The target is a DUF3243 domain-containing protein from Clostridiales Family XVII. Incertae Sedis.

Target sequence: MAKGVPGSFRDLKSRTAEKLRKGENDVPEDVVEMGNSMLNAGVEPKSPQDRVAKRMWKNSGPREKEALAGMVTRMAKDDNEKS

Starting nanobody, numbered sequentially along the chain: EVQLVESGGGLVQPGGSLRLSCAASGFTFSSYGMSWVRQAPGKGLEWIGRITKSGTTYYNPSLKSLVTISRDNSKNTLYLQMNSLRAEDTATYYCARLVWIPSLDVPSYTPALDYWGQGTTVTVSS

Predicted structure:
Amino acid sequence: MAKGVPGSFRDLKSRTAEKLRKGENDVPEDVVEMGNSMLNAGVEPKSPQDRVAKRMWKNSGPREKEALAGMVTRMAKDDNEKS
Amino acid sequence: EVQLVESGGGLVQPGGSLRLSCAASGFTFSSYGMSWVRQAPGKGLEWIGRITKSGTTYYNPSLKSLVTISRDNSKNTLYLQMNSLRAEDTATYYCARLVWIPSLDVPSYTPALDYWGQGTTVTVSS
Repeated sequence: MAKGVPGSFRDLKSRTAEKLRKGENDVPEDVVEMGNSMLNAGVEPKSPQDRVAKRMWKNSGPREKEALAGMVTRMAKDDNEKS
Repeated sequence: EVQLVESGGGLVQPGGSLRLSCAASGFTFSSYGMSWVRQAPGKGLEWIGRITKSGTTYYNPSLKSLVTISRDNSKNTLYLQMNSLRAEDTATYYCARLVWIPSLDVPSYTPALDYWGQGTTVTVSS
């Protein structure tokens, strides 16, 4: 819908994986920005996973969001390696 | 080769202000987060804060009201603005490049500072 705003947790992971494949640095901070943009844009959760992800993100402070973003980035890295 | 060169340090009176610069070369500055760290004489390192490649800032809570980090990607330069300086702010100030690396212990990424400047000294004294 909105440019640069993921539509789902799966979309966010896919974009994260692409950034890693491009060799981008600072990727977990991009995840923080994408997660915050989804909240600010009012993206509706489409699955149980999206509802859990949104609830976790909404209830997290900045340091917690960075930790979650690091884990999401690792998930995306692992997904790239499972081709 | 990655180089980070701090400048702008010197003697300043209590209550004064100072802006430090960090000139970056040897890498694509706009693609990296950056951090400021200081070390008071005889003390350990104290993290001041960091700025993401997109300009979002994070600060040490004890210093948040005193400092502002900014960057100018067109000049490959990182800045630290300091206000209301006190004697306890006397230190060597370093800039460092921030990278995120896979953690060895947990399924996550963790930040690290991989290249450091040589530092610029700020002395706050009457």

All structures and binding outcomes here are computed predictions, with no experimental measurement behind them.

## Variant 1: P102→A

The mutation P102→A, in the nanobody's CDR3, is predicted to leave the stability of the complex about the same. Alanine rests against target K77 just as proline does, which suggests that this contact does not need the ring. The starting design remains the baseline.

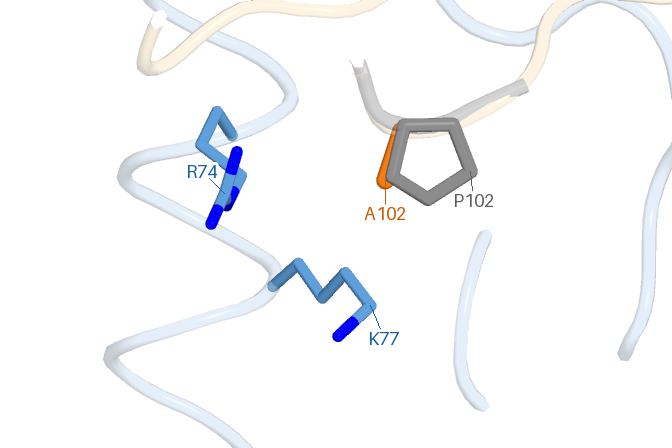
P102→A beside target R74 and K77, with the old side chain gray, the new one orange and target residues blue. Throughout, dashed lines are the polar contacts of just the one model drawn; a bond that most other predictions lack is treated as absent in the text.

## Variant 2: Y109→F

Y109→F, also in CDR3, is predicted to destabilize the complex strongly. The tyrosine lies against target P28, T73, R74 and K77, and its backbone hydrogen-bonds to that of target G70. With phenylalanine, no reliable binding arrangement emerges. Only the hydroxyl is removed, so it appears important, although the contacts do not show why.

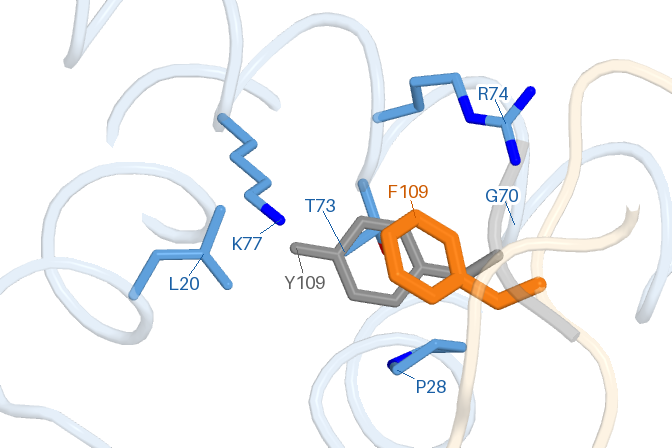
Y109→F among target L20, P28, G70, T73, R74 and K77.

## Variant 3: Y109→Q

A large destabilization is predicted for Y109→Q, and the nanobody cannot be placed with confidence. Glutamine offers a polar tip but lacks the broad ring that meets target P28 and the helix bearing T73, R74 and K77. Polarity alone seems a poor substitute for tyrosine.

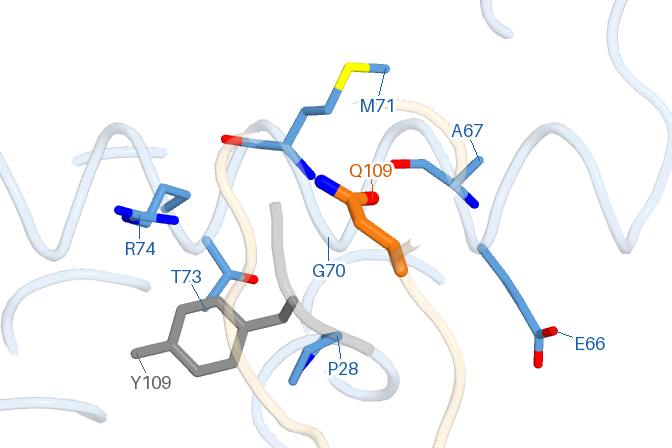
Y109→Q laid onto the baseline pose, with target P28, G70, T73 and R74 nearby.

## Variant 4: L98→V

Shortening a CDR3 side chain with L98→V is predicted to stabilize the complex. Leucine only grazes target D26, and valine lightly brushes D26 and E29. Elsewhere, the backbone of binder K53 gains a hydrogen bond to target E29, while binder R50 loses its salt bridge to that residue and binder P102 leaves target K77. The benefit may come from a resettling of neighboring loops, since valine itself touches so little. This variant becomes the baseline.

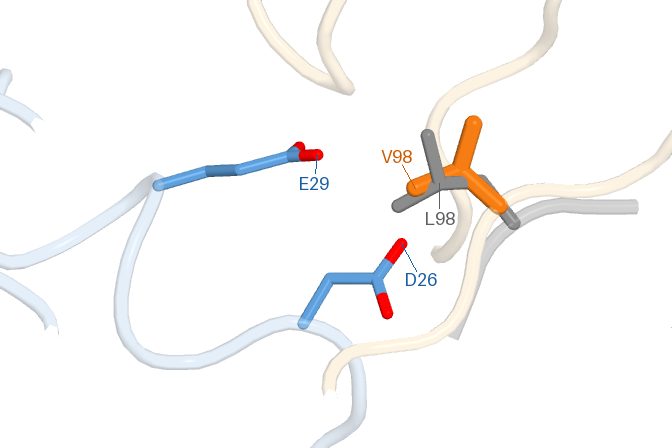
L98→V near target D26 and E29.

## Variant 5: W100→N

W100→N is predicted to destabilize the complex severely. In the baseline, this CDR3 tryptophan spreads across target D26, P28, E29 and E66 and hydrogen-bonds to E29. Asparagine can also donate a hydrogen bond, but is probably too small to span the patch, and the variant has no dependable bound structure.

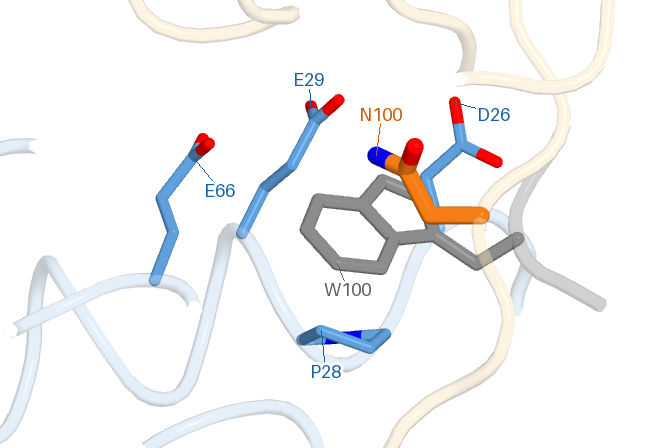
W100→N superimposed on the baseline pose, with target D26, P28, E29 and E66.

## Variant 6: W100→H

With W100→H, the prediction is again a much less stable complex, and the binding mode is uncertain. Histidine keeps an aromatic ring and an NH group, but its smaller surface presumably cannot reproduce the tryptophan's reach from target D26 to E66.

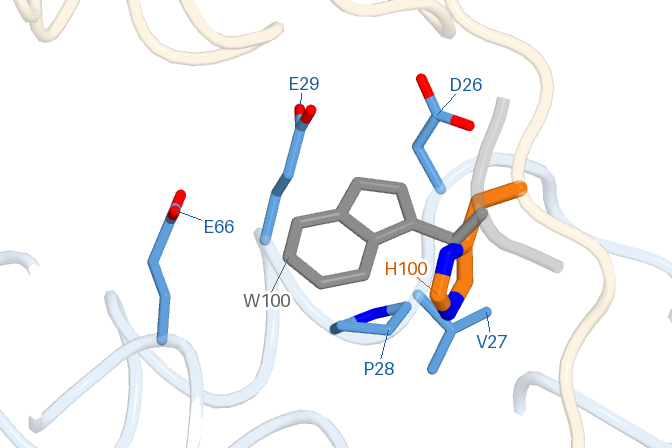
W100→H laid onto the baseline pose beside target D26, V27, P28, E29 and E66.

## Variant 7: Y32→W

In CDR1, Y32→W is predicted to destabilize the complex. Tryptophan still leans on target N25 but gives up the tyrosine's hydrogen bond to it. Binder K53 also loses its hydrogen bonds to target N25, D26 and E29, although binder R50 regains its salt bridge with E29. The bulkier ring seems to disturb the polar network around this target loop, and the baseline keeps tyrosine.

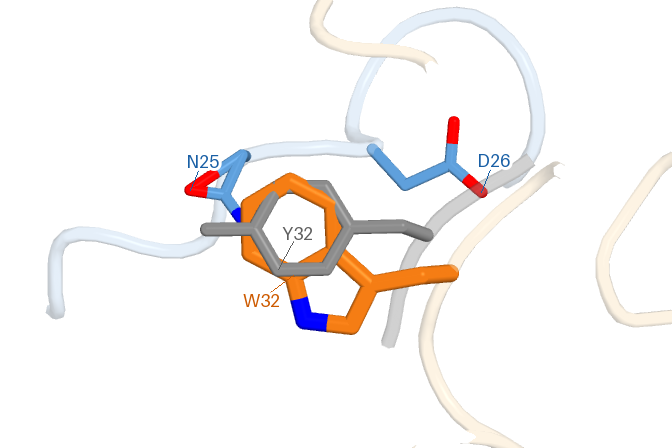
Y32→W next to target N25 and D26.

## Variant 8: W100→F

W100→F is expected to destabilize the complex greatly, leaving no convincing placement on the target. Phenylalanine is aromatic and hydrophobic, but it is smaller than tryptophan and its side chain cannot hydrogen-bond to target E29. Together with asparagine and histidine, it suggests that this site needs the whole indole.

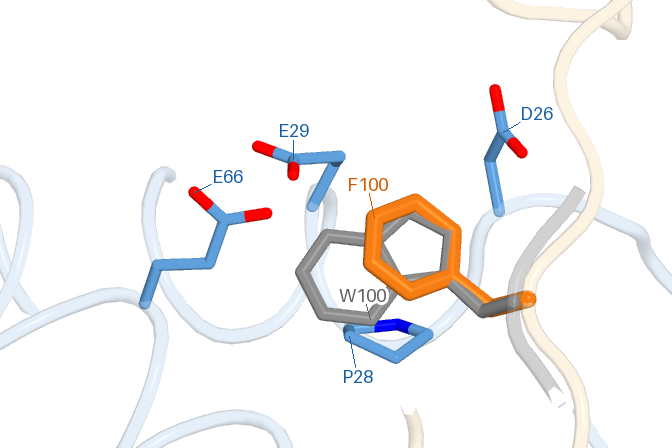
W100→F among target D26, P28, E29 and E66.

## Variant 9: Y32→F + Y58→R

Together, Y32→F + Y58→R are predicted to destabilize the complex. Phenylalanine keeps contact with target N25 but loses the hydrogen bond. In CDR2, Y58 lies against target P62 and E66 and hydrogen-bonds to E66; arginine forms a salt bridge with E66 instead, but brings its positive charge up against target R63. Binder K53 also loses its hold on target D26 and its backbone hydrogen bond to E29. Lost hydrogen bonds and charge repulsion may both contribute, and the two mutations cannot be judged separately. Neither is kept.

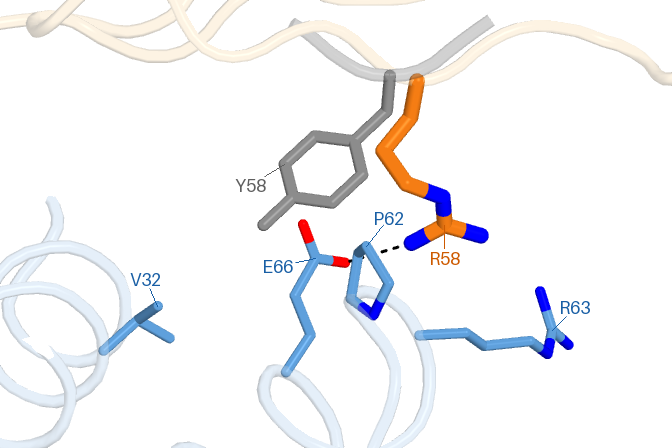
Y58→R with target V32, P62, R63 and E66.

## Variant 10: Y109→N

For Y109→N, the computed result is a sharp destabilization. The baseline tyrosine lies along target T73, R74 and K77, with a backbone hydrogen bond to G70, whereas the variant has no trustworthy bound position. As with glutamine, a small amide apparently cannot replace the phenol ring.

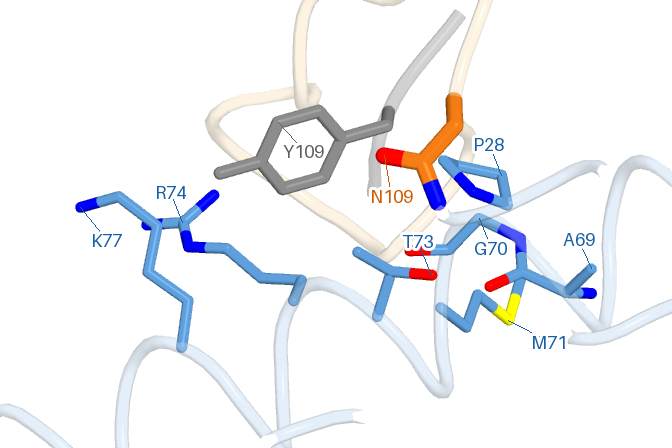
Y109→N overlaid on the baseline pose, near target P28, G70, T73, R74 and K77.

## Variant 11: Y59→F + S108→W

The pair Y59→F + S108→W is predicted to stabilize the complex. Position 59, in CDR2, makes no lasting target contact with either side chain. In CDR3, S108 touches target M71 and hydrogen-bonds to its backbone; tryptophan trades that bond for packing across target G70 and M71. The backbone of binder P107 gains a hydrogen bond to target R74, while binder Y109 loses its backbone bond to target G70.

A glycine leaves room on a helix surface, and a neighboring methionine makes a good partner for a large ring. That is a plausible source of the gain, but neither mutation is tested alone. Both enter the baseline.

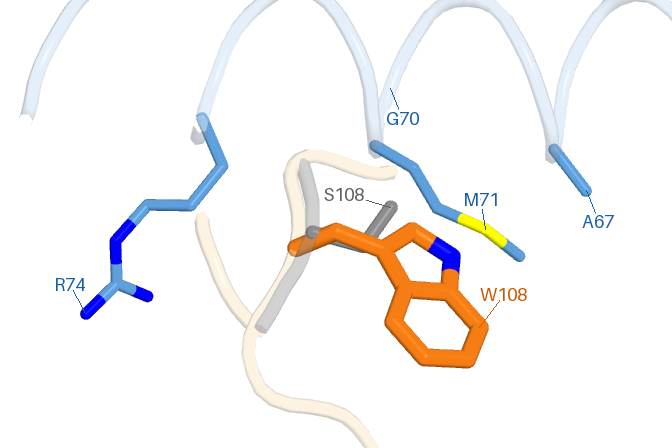
S108→W beside target A67, G70, M71 and R74.

## Variant 12: P107→H

P107→H, in CDR3, is predicted to destabilize the complex. The backbone hydrogen bond to target R74 survives, so the contacts do not explain the loss. Proline may help by restricting the shape of the loop, and it is retained.

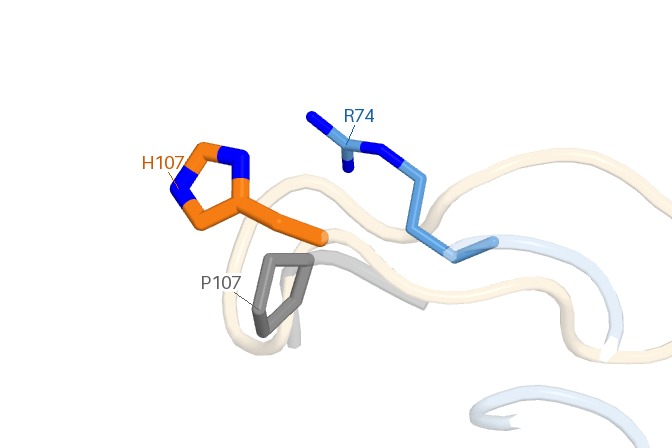
P107→H next to target R74.

## Variant 13: S54→Y

A more stable complex is predicted for S54→Y, in CDR2. Serine touches and hydrogen-bonds to target E33, whereas tyrosine extends over E29, D30 and E33 and hydrogen-bonds to D30. Binder Y109 recovers its backbone bond to target G70, though binder K53 stops packing against target D26 and binder T56 loses a hydrogen bond to target E33. Tyrosine probably suits this acidic helix because it covers more surface while still offering a hydroxyl. The mutation is carried forward.

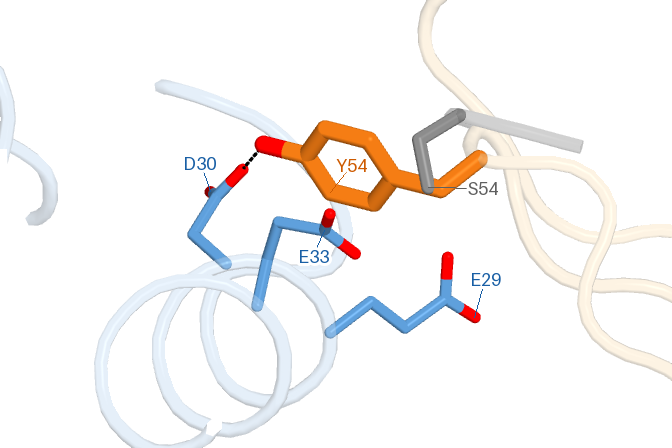
S54→Y with target E29, D30 and E33.

## Variant 14: Y32→K

Y32→K is predicted to stabilize the complex. Lysine gives up the tyrosine's hydrogen bond to target N25, but lies against both N25 and D26 and forms a salt bridge with D26. Binder S31 now hydrogen-bonds to target N25, binder K53 again rests on target D26, and the backbone of binder F59 bonds to target R63. Unlike tryptophan or phenylalanine, lysine replaces the lost bond with a complementary charge, which likely explains the difference. It joins the baseline.

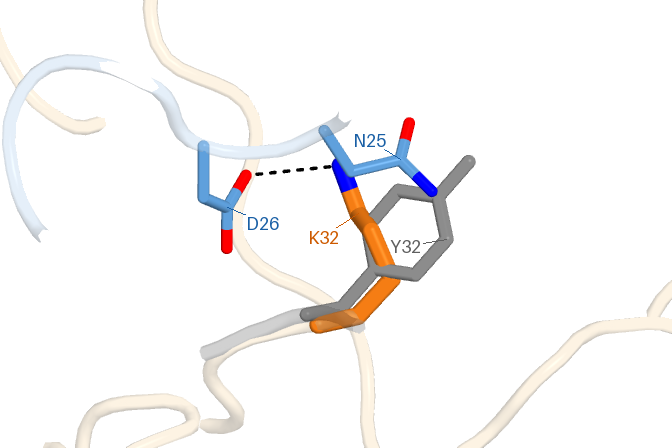
Y32→K beside target N25 and D26.

## Variant 15: V98→L + Y109→F

Combining V98→L + Y109→F is predicted to destabilize the complex heavily, and no reliable bound structure results. In the baseline, V98 only skims target D26, while Y109 sits against target P28, G70, T73 and R74. Y109→F is the likelier main cause, since it has a similar effect alone in variant 2, though restoring leucine also undoes an earlier gain. The baseline is unchanged.

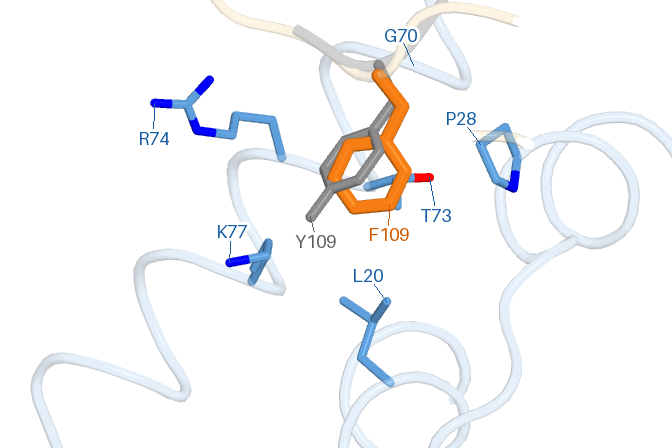
Y109→F with target L20, P28, G70, T73, R74 and K77.

## Variant 16: K53→H

In CDR2, K53→H is predicted to destabilize the complex strongly. Lysine hydrogen-bonds to the backbone of target N25, runs along D26 and E29, and forms a salt bridge with D30. Histidine preserves the packing and the backbone hydrogen bond at target E29, but loses N25 and D26 and makes only a hydrogen bond to D30. Shorter and mostly uncharged, it seems unable to link the target's loop to the adjoining helix. Lysine stays.

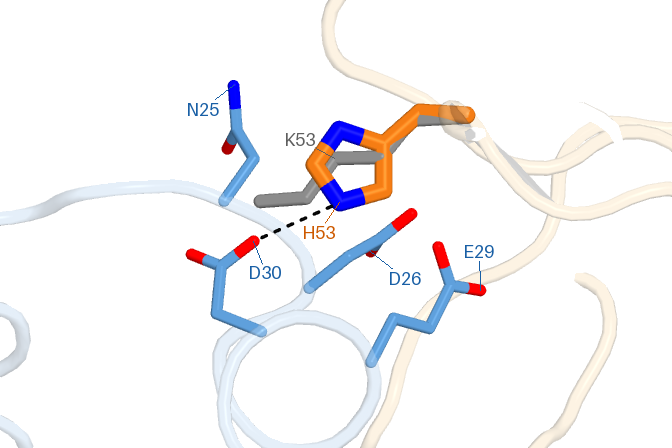
K53→H among target N25, D26, E29 and D30.

## The resulting design

The best design is variant 14, which carries Y32→K + S54→Y + Y59→F + L98→V + S108→W. It is predicted to form a far more stable complex than the starting nanobody, and its interface is modelled with confidence.

Final sequence: EVQLVESGGGLVQPGGSLRLSCAASGFTFSSKGMSWVRQAPGKGLEWIGRITKYGTTYFNPSLKSLVTISRDNSKNTLYLQMNSLRAEDTATYYCARVVWIPSLDVPWYTPALDYWGQGTTVTVSS

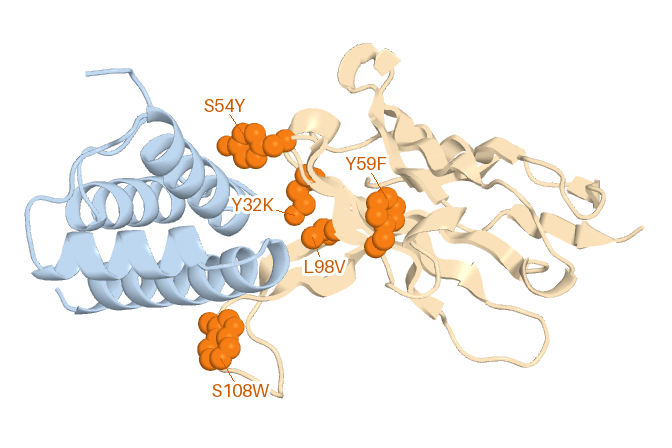
The final complex, with the target pale blue, the binder pale orange and side chains that differ from the start as orange spheres.

## What the target wants from a binder

The predictions favor two aromatic anchors in CDR3: W100 across target D26, P28, E29 and E66, and Y109 against target P28, G70, T73 and R74. Beside them, they favor proline at binder position 107, valine over leucine at 98 and, at least together with F59, tryptophan at 108 over target G70 and M71.

The target's acidic residues are best met by long, positive side chains and by tyrosines that both pack and donate a hydrogen bond. Binder K32, K53 and R50 pair with target D26, D30 and E66, respectively, while binder Y54 covers target E29, D30 and E33 and binder Y58 meets target P62 and E66.

The changes to avoid are smaller replacements for either anchor, even close aromatic relatives, and loss of the length and charge of binder K53. At binder position 32, rings that make no polar bond to the target are disfavored. Positive charge also needs careful placement: at binder position 58, an arginine that reaches target E66 comes close to target R63 as well.